Engineer: The target is a NifU family protein from Alphaproteobacteria: MNDGAVAESLRRIEALIDALDNLPDPRARQPARALLELVLDLHGLALARVMALAAGEAAPLVARLADDPQVRPVLLLHGLHPDEAETRVRNAVEALRSPLAARGVTVLSVQAGASRARLHLLPADPAGLDAEGVRGEIEAALVDAAPELEEINILGLDGVGAESTSAMAGVTE

The starting design is a 67-residue minibinder: SRFDRMERRIRRSDLSDADKARLLRKLDAQREYFEALGGSDDDDSADGSSNLYFLEQLFKRMEERNQ

The predicted pose of the binder on its target:
Amino acid sequence: MNDGAVAESLRRIEALIDALDNLPDPRARQPARALLELVLDLHGLALARVMALAAGEAAPLVARLADDPQVRPVLLLHGLHPDEAETRVRNAVEALRSPLAARGVTVLSVQAGASRARLHLLPADPAGLDAEGVRGEIEAALVDAAPELEEINILGLDGVGAESTSAMAGVTE
Amino acid sequence: SRFDRMERRIRRSDLSDADKARLLRKLDAQREYFEALGGSDDDDSADGSSNLYFLEQLFKRMEERNQ
């Protein structure tokens, strides 16, 4: 079993949850949702216990589990990743700097919290940039790093200063 | 501690006893894990902490459904 199988299973779970929420008959919907929530809670509580034991008895194992491509998505689903969302976002942005630079895009700043991320970018050639492609690549990386993000704001790709129309060099935001 | 504050918020809410018990079990599991990672129960700088963020979001969604 590999990364593709876990990702596919999670996608199918999400689709089934959406279908369950759209059931019109509450006599079907309510027990099905209750069963789903109990099963998720049972496994999430057990996994939390496994992670606590690993942290207390074998601390280096925690980082290995958090990086494992099959375990990591399940930890994120249950809020059990050892790193805060801000840390995961900053690490993902650091990994993006080289490919973005190759596309002529510099990351000026990153603000990240538990549920929000804001990036200020500077393209060398805004008119020649595939802005939608760059935005999609960044969003995909941030969603992979921190799926709990409710808001991803990517600013500056059009070449206009993020919140200003003033001259660029020497003007701080 | 931030876990104690979250516990009080859950207990004071209008949620059913079953929903409160569910949230409190998850809170207790998070507390055990956080302590095992070496965190301090006295850390009051918990604004936006991801180990309570998920539970807080679940709590909010359950309160919205309770309406």
């Amino acid at each position: 079993m590999n990364d593709g199988a876990v990702a596919e299973s999670l996608r199918r779970i999400e689709a089934l949850i959406d279908a369950l929420d759209n059931l019109p008959d509450p006599r079907a919907r309510q027990p099905a949702r209750a069963l789903l929530e109990l099963v998720l809670d049972l496994h999430g509580l057990a996994l939390a216990r496994v992670m606590a034991l690993a942290a207390g008895e074998a601390a280096p194992l925690v980082a290995r589990l958090a990086d494992d491509p099959q375990v990591r998505p399940v930890l994120l689903l249950h809020g059990l990743h050892p790193d805060e969302a801000e840390t995961r976002v900053r690490n993902a942005v650091e990994a993006l700097r080289s490919p973005l630079a190759a596309r002529g895009v510099t990351v000026l700043s990153v603000q990240a919290g538990a549920s929000r991320a804001r990036l200020h970018l500077l393209p060398a050639d805004p008119a020649g940039l595939d802005a939608e492609g760059v935005r999609g690549e960044i969003e995909a990386a941030l969603v992979d790093a921190a799926p709990e993000l409710e808001e991803i704001n990517i600013l500056g790709l059009d070449g206009v200063g993020a919140e200003s129309t003033s001259a660029m060099a020497g003007v701080t935001e | 501690s931030r876990f104690d504050r979250m516990e009080r918020r859950i207990r004071r809410s209008d949620l059913s006893d079953a929903d409160k018990a569910r949230l409190l079990r998850k809170l207790d599991a998070q507390r055990e894990y956080f302590e095992a990672l070496g965190g301090s129960d006295d850390d009051d700088s918990a604004d936006g902490s991801s180990n309570l963020y998920f539970l807080e979001q679940l709590f909010k969604r359950m309160e919205e459904r309770n309406q």

How does it sit?

Analyst: Its second helix lies along the target helix spanning Glu37 to Ala55 and touches the loop around Leu80. Its third helix reaches target Glu84, Ser115 and Glu150. All structures and outcomes here are computed predictions, with nothing measured in a lab. Each trial modifies the template, the best design so far.

Engineer: Take R22A, A29L and S50A. Binder Arg22 forms salt bridges with target Glu37 and Asp41, Ala29 grazes target Leu45, and Ser50 hydrogen-bonds to target Glu84. What happens to binding?

Analyst: Predicted binding decreases sharply, with no reliable pose. Losing those polar contacts may contribute.

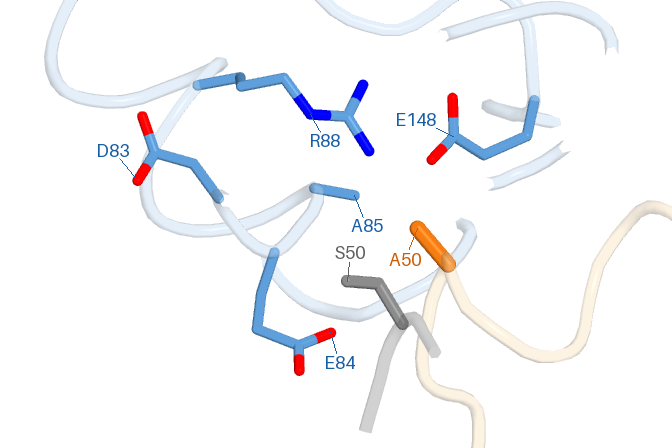
S50A near target Glu84 and Ala85, with the old side chain gray, the new orange and target residues blue. Throughout, dashed lines are the polar contacts of just the one model drawn; a bond that most other predictions lack is treated as absent in the text.

Engineer: Do R22F, S50G and F54Y make the binder less effective? Its Phe54 rests against target Gly79 and Glu148.

Analyst: Yes, far less effective in the model, and its placement is uncertain. Binder Arg22 and Ser50 are again lost together, so either could matter.

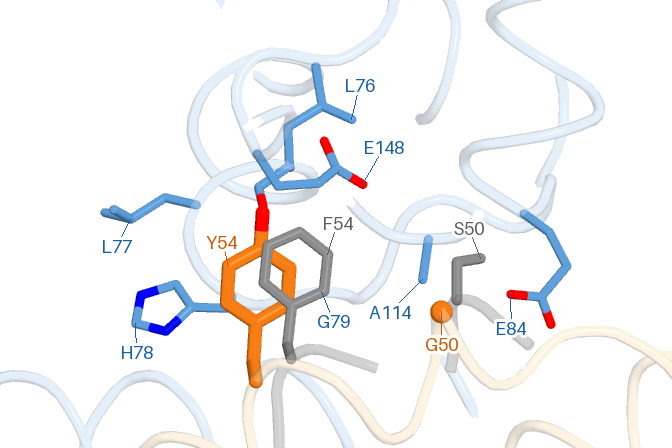
F54Y and S50G near target Gly79, Glu84 and Glu148.

Engineer: Binder Ala36 touches target Ala52, and Leu37 meets target Ala55 and Pro82. Do A36S and L37F hurt?

Analyst: Yes, predicted binding suffers badly. The serine only brushes the target, while the phenylalanine contacts target Val62 and Pro82. This nonpolar patch may dislike added polarity or bulk.

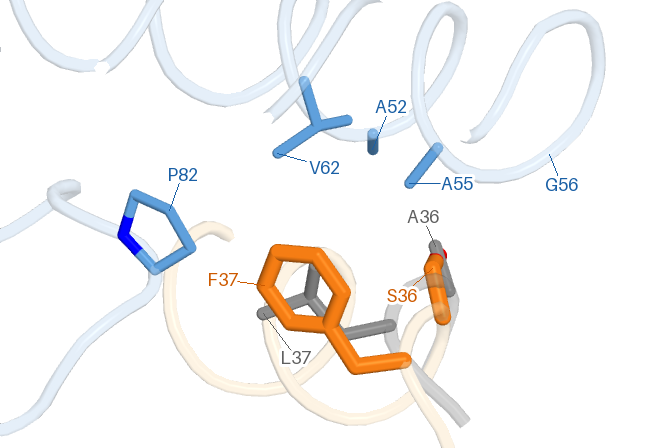
L37F and A36S near target Ala52, Val62 and Pro82.

Engineer: Is the effect of L37V, G48D and S50M positive, negative or null? Binder Gly48, in a loop, skims target Ala114.

Analyst: Strongly negative for predicted affinity, without a dependable pose. Possibly valine reaches too little, or target Glu84 disfavors the other replacements.

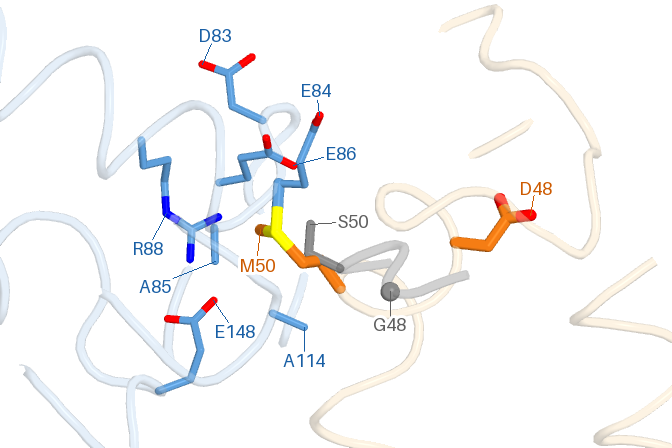
S50M and G48D near target Glu84 and Ala114.

Engineer: Would E32S, A36W and G48N improve the template? Binder Glu32 pairs with target Arg49.

Analyst: No, a large predicted setback. No trustworthy pose emerges to show which replacement is responsible.

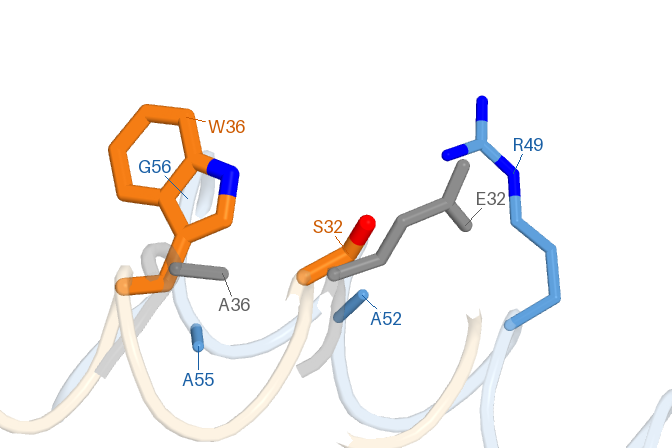
A36W and E32S near target Arg49 and Ala52.

Engineer: Binder Gln30 hydrogen-bonds to the backbone of target Gly79, which Phe54 also touches. What happens with Q30H and F54Y?

Analyst: Predicted binding increases, and this becomes the template. Binder His30 lies against target Gly79 and Leu80, and Tyr54 against target His78 and Gly79, although Ala36 leaves target Ala52 and Ser50 loses a hydrogen bond to target Glu84. Polar rings may suit this loop, but neither earns separate credit.

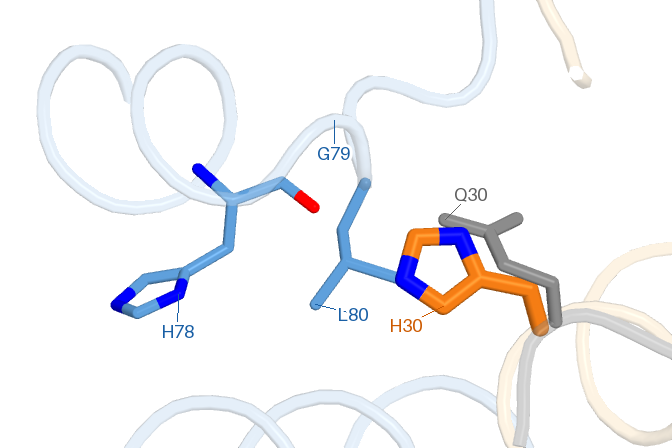
Q30H near target His78, Gly79 and Leu80.

Engineer: Do H30M and L37N weaken it? They replace that histidine and the leucine now touching target Ala55, Val62 and Pro82.

Analyst: Yes, modelled binding is much weaker, with no settled placement. Polar asparagine plausibly suits that greasy patch poorly.

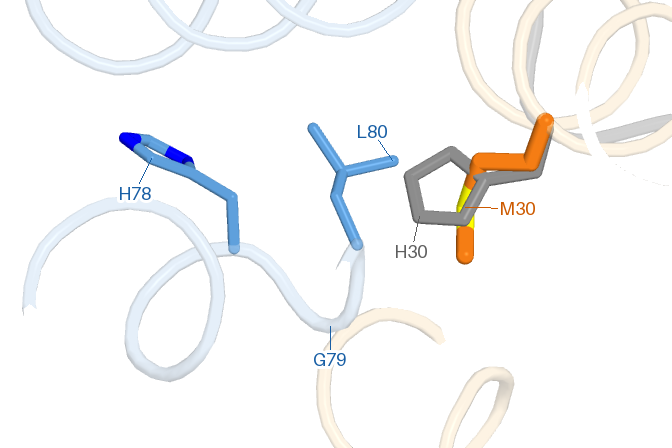
H30M near target Gly79 and Leu80.

Engineer: Binder Lys26 pairs with target Asp41. Binder Tyr33 covers target Met51, Ala52 and Leu80, hydrogen-bonding to that leucine's backbone. Do K26Y, A29W and Y33L hurt?

Analyst: Yes, predicted binding suffers greatly, and the pose is unresolved. Leucine lacks tyrosine's ring and hydroxyl, which is one possible cause.

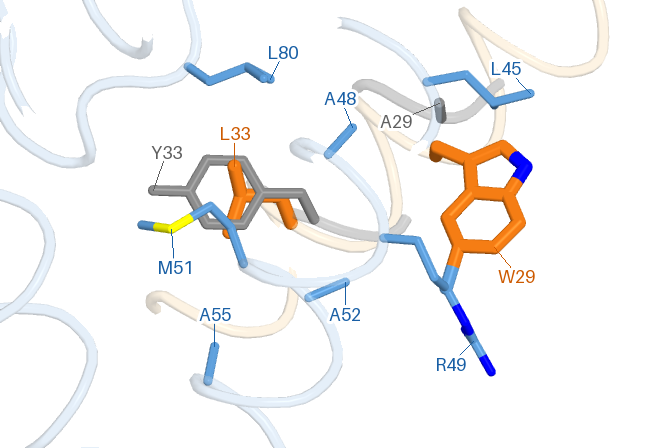
Y33L and A29W near target Leu45, Met51 and Leu80.

Engineer: What is the effect of R22H, A29F and L37Y, at binder sites facing target Asp41, Leu45 and Pro82 respectively?

Analyst: Strongly negative in the prediction, with no credible pose. Lost salt bridges or crowding by the rings could explain it.

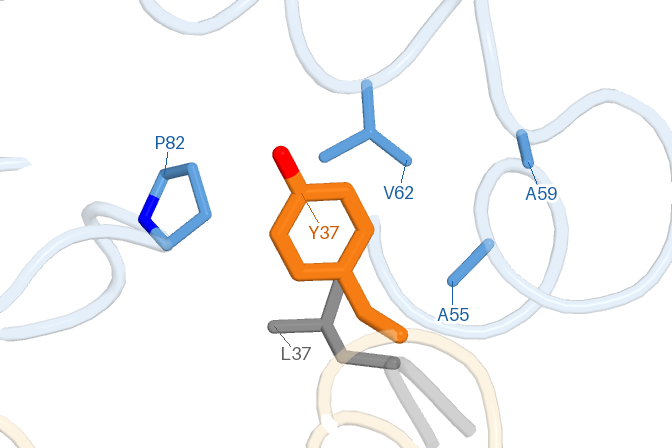
L37Y near target Ala55, Val62 and Pro82.

Engineer: Would E32F and R65E be an improvement? Binder Glu32 pairs with target Arg49, and Arg65 with target Glu37, close to target Arg33.

Analyst: No, a lateral change in the model, so the template stays. The phenylalanine leans on target Arg49 and Ala52, perhaps compensating for the salt bridge. The glutamate pairs with target Arg33 but approaches Glu37, apparently exchanging one attraction and repulsion for another.

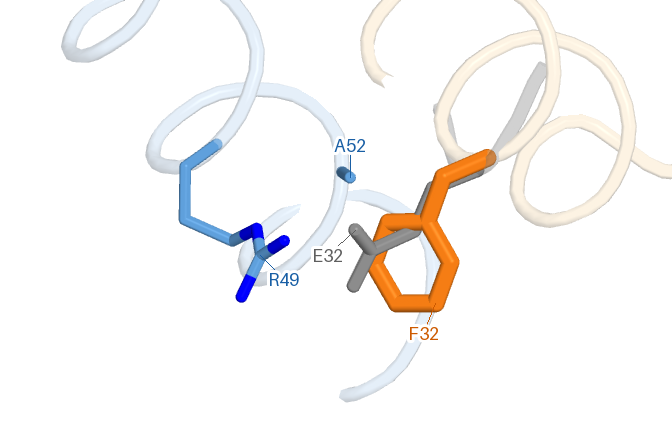
E32F near target Arg49 and Ala52.

Engineer: What happens with H30Y and A36W? Binder His30 touches target Gly79 and Leu80, and Ala36 touches target Ala55.

Analyst: Predicted binding decreases. The tyrosine meets target Ala48 and Leu80 and hydrogen-bonds to the His78 backbone, while the tryptophan covers target Ala55 and Gly56. These contacts don't explain the decline.

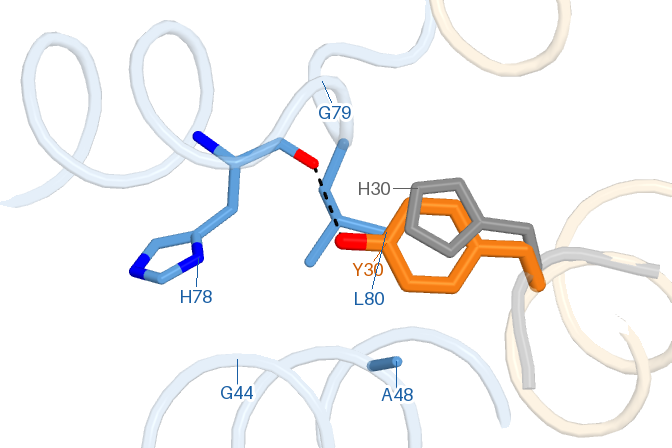
H30Y near target Ala48, His78 and Leu80.

Engineer: Do A29L, A36M and L37E make it less effective? The original residues line the target from Leu45 to Val62.

Analyst: Yes, far less by prediction, and no pose is convincing. Placing a charge against the nonpolar patch is probably costly.

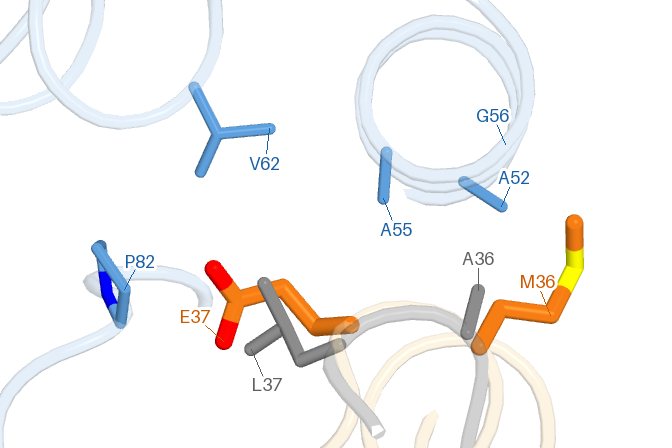
L37E and A36M near target Ala55, Val62 and Pro82.

Engineer: Do Y33F and Y54N hurt? These tyrosines meet the target loop at Leu80 and at His78 and Gly79, respectively.

Analyst: Yes, predicted binding suffers heavily, and the binder shifts. The phenylalanine spreads onto target Ala55, Val62 and Pro82 but lacks the backbone hydrogen bond, while the asparagine only skims the loop. Either loss could matter.

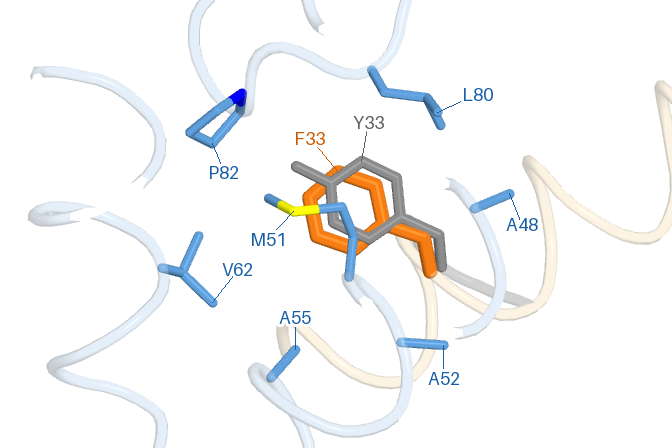
Y33F near target Met51, Leu80 and Pro82.

Engineer: How do E32R and Y33R, replacing the partners of target Arg49 and Leu80, affect affinity?

Analyst: The computed effect is strongly negative, leaving placement uncertain. Repulsion from target Arg49 or a charge in the tyrosine's nonpolar site may be responsible.

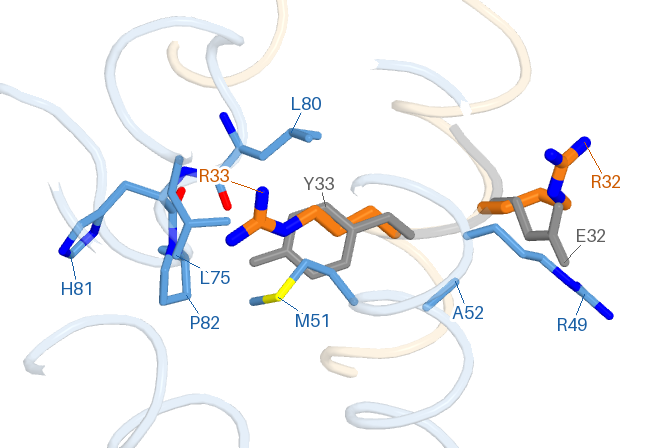
Y33R and E32R overlaid on the template's pose, near target Arg49 and Leu80.

Engineer: Would Y33E, L37I and Y53F improve things? Binder Tyr53 contacts target Ala114, Ser115 and Glu148, and hydrogen-bonds to Glu150.

Analyst: No, a major predicted setback, without a reliable pose. Losing binder Tyr33 is again a suspect, though not isolated.

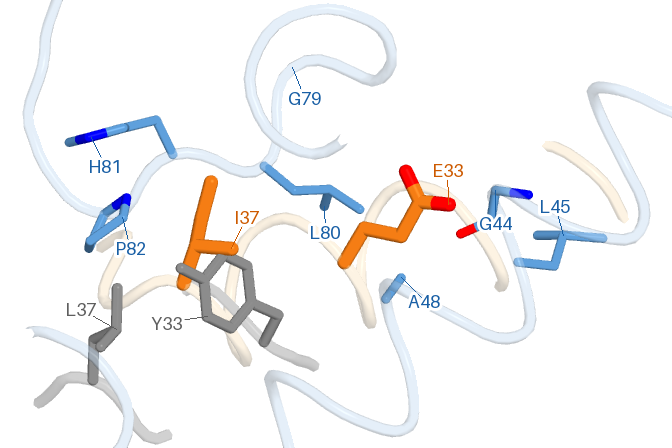
Y33E and L37I overlaid on the template's pose, near target Leu80 and Pro82.

Engineer: What happens with Y33F and Y54M, again replacing the tyrosines on the target's Leu80 loop?

Analyst: Predicted binding drops steeply. The phenylalanine again gains nonpolar contacts without the hydrogen bond, and the methionine hardly engages. Extra packing apparently cannot offset losing one tyrosine's hydroxyl and the other's ring.

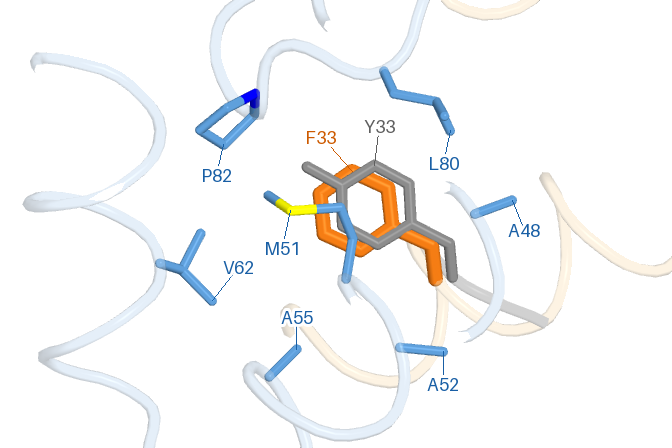
Y33F near target Ala52, Val62 and Leu80.

Engineer: Do E32I and S50T weaken binding? Binder Glu32 pairs with target Arg49, while Ser50 touches target Glu84 and hydrogen-bonds to the Ala85 backbone.

Analyst: No, predicted binding is about equal, and the template stays. The isoleucine only brushes target Arg49, and the threonine hydrogen-bonds to target Glu84. That salt bridge seems dispensable, and threonine preserves a hydroxyl.

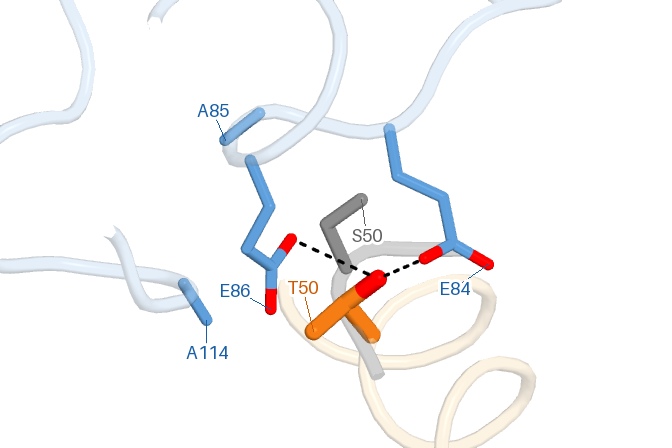
S50T near target Glu84, Glu86 and Ala114.

Engineer: Do A29E and H30Y hurt? Binder Ala29 grazes target Leu45 and Ala48, and His30 rests on the target loop.

Analyst: Yes, modelled binding suffers severely, with no clear pose. H30Y keeps a pose alongside A36W, so suspicion falls on glutamate facing nonpolar residues.

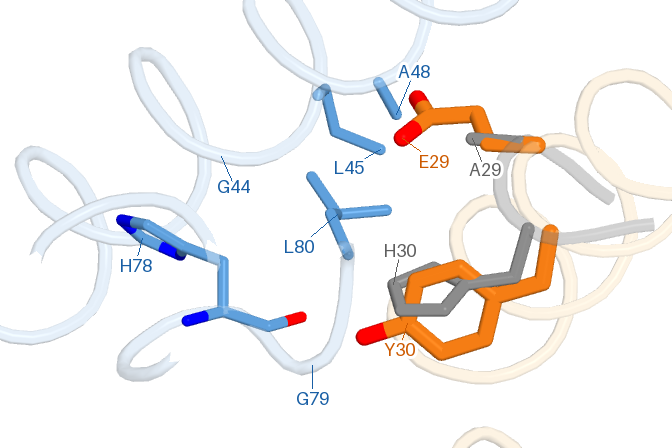
H30Y and A29E overlaid on the template's pose, near target Leu45, Ala48 and Leu80.

Engineer: Is the effect of K26M, D47A and N51M positive, negative or null? Binder Lys26 pairs with target Asp41, while Asp47 and Asn51 have no lasting contacts.

Analyst: Positive for predicted affinity, and all three are carried forward. Binder Met26 lies against target Asp41 and Leu45, while the other two make only glancing contact. The backbones of binder Gly48 and Ser49 gain hydrogen bonds to target Glu84. Nonpolar packing may help, as may removing a negative charge near that glutamate.

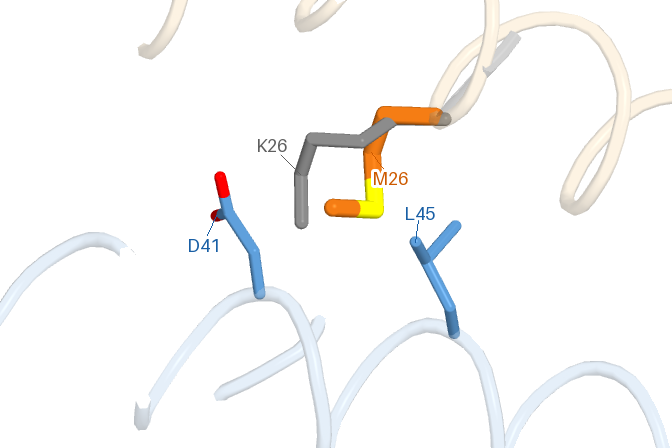
K26M near target Asp41 and Leu45.

Engineer: Which design is best overall?

Analyst: The one carrying K26M, Q30H, D47A, N51M and F54Y, predicted to bind far better than the start, with a confidently modelled interface: SRFDRMERRIRRSDLSDADKARLLRMLDAHREYFEALGGSDDDDSAAGSSMLYYLEQLFKRMEERNQ

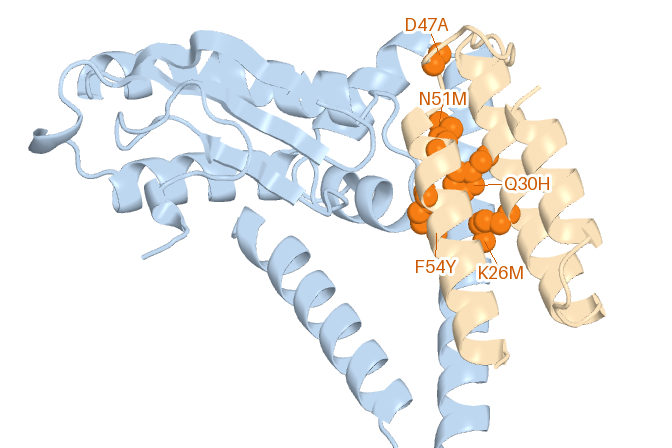
The final complex, with the target pale blue, the binder pale orange and side chains differing from the start as orange spheres.

Engineer: What does this target want from a binder?

Analyst: The predictions favor polar rings against the target's His78 to Leu80 stretch: binder His30, Tyr54 and Tyr33, with its backbone hydrogen bond. Along the target helix, they favor nonpolar binder Met26 and Leu37, with small alanines at 29 and 36. The target's acidic residues are met by binder Arg22, Tyr53, a small hydroxyl side chain at 50 and the backbone just before it. Binder positions 32 and 65 look more tolerant.

Variants that remove binder Arg22, Tyr33 or Leu37, or enlarge Ala29 or Ala36, all fare worse in the model, so those changes look best avoided. Because every trial combines replacements, each preference remains an inference.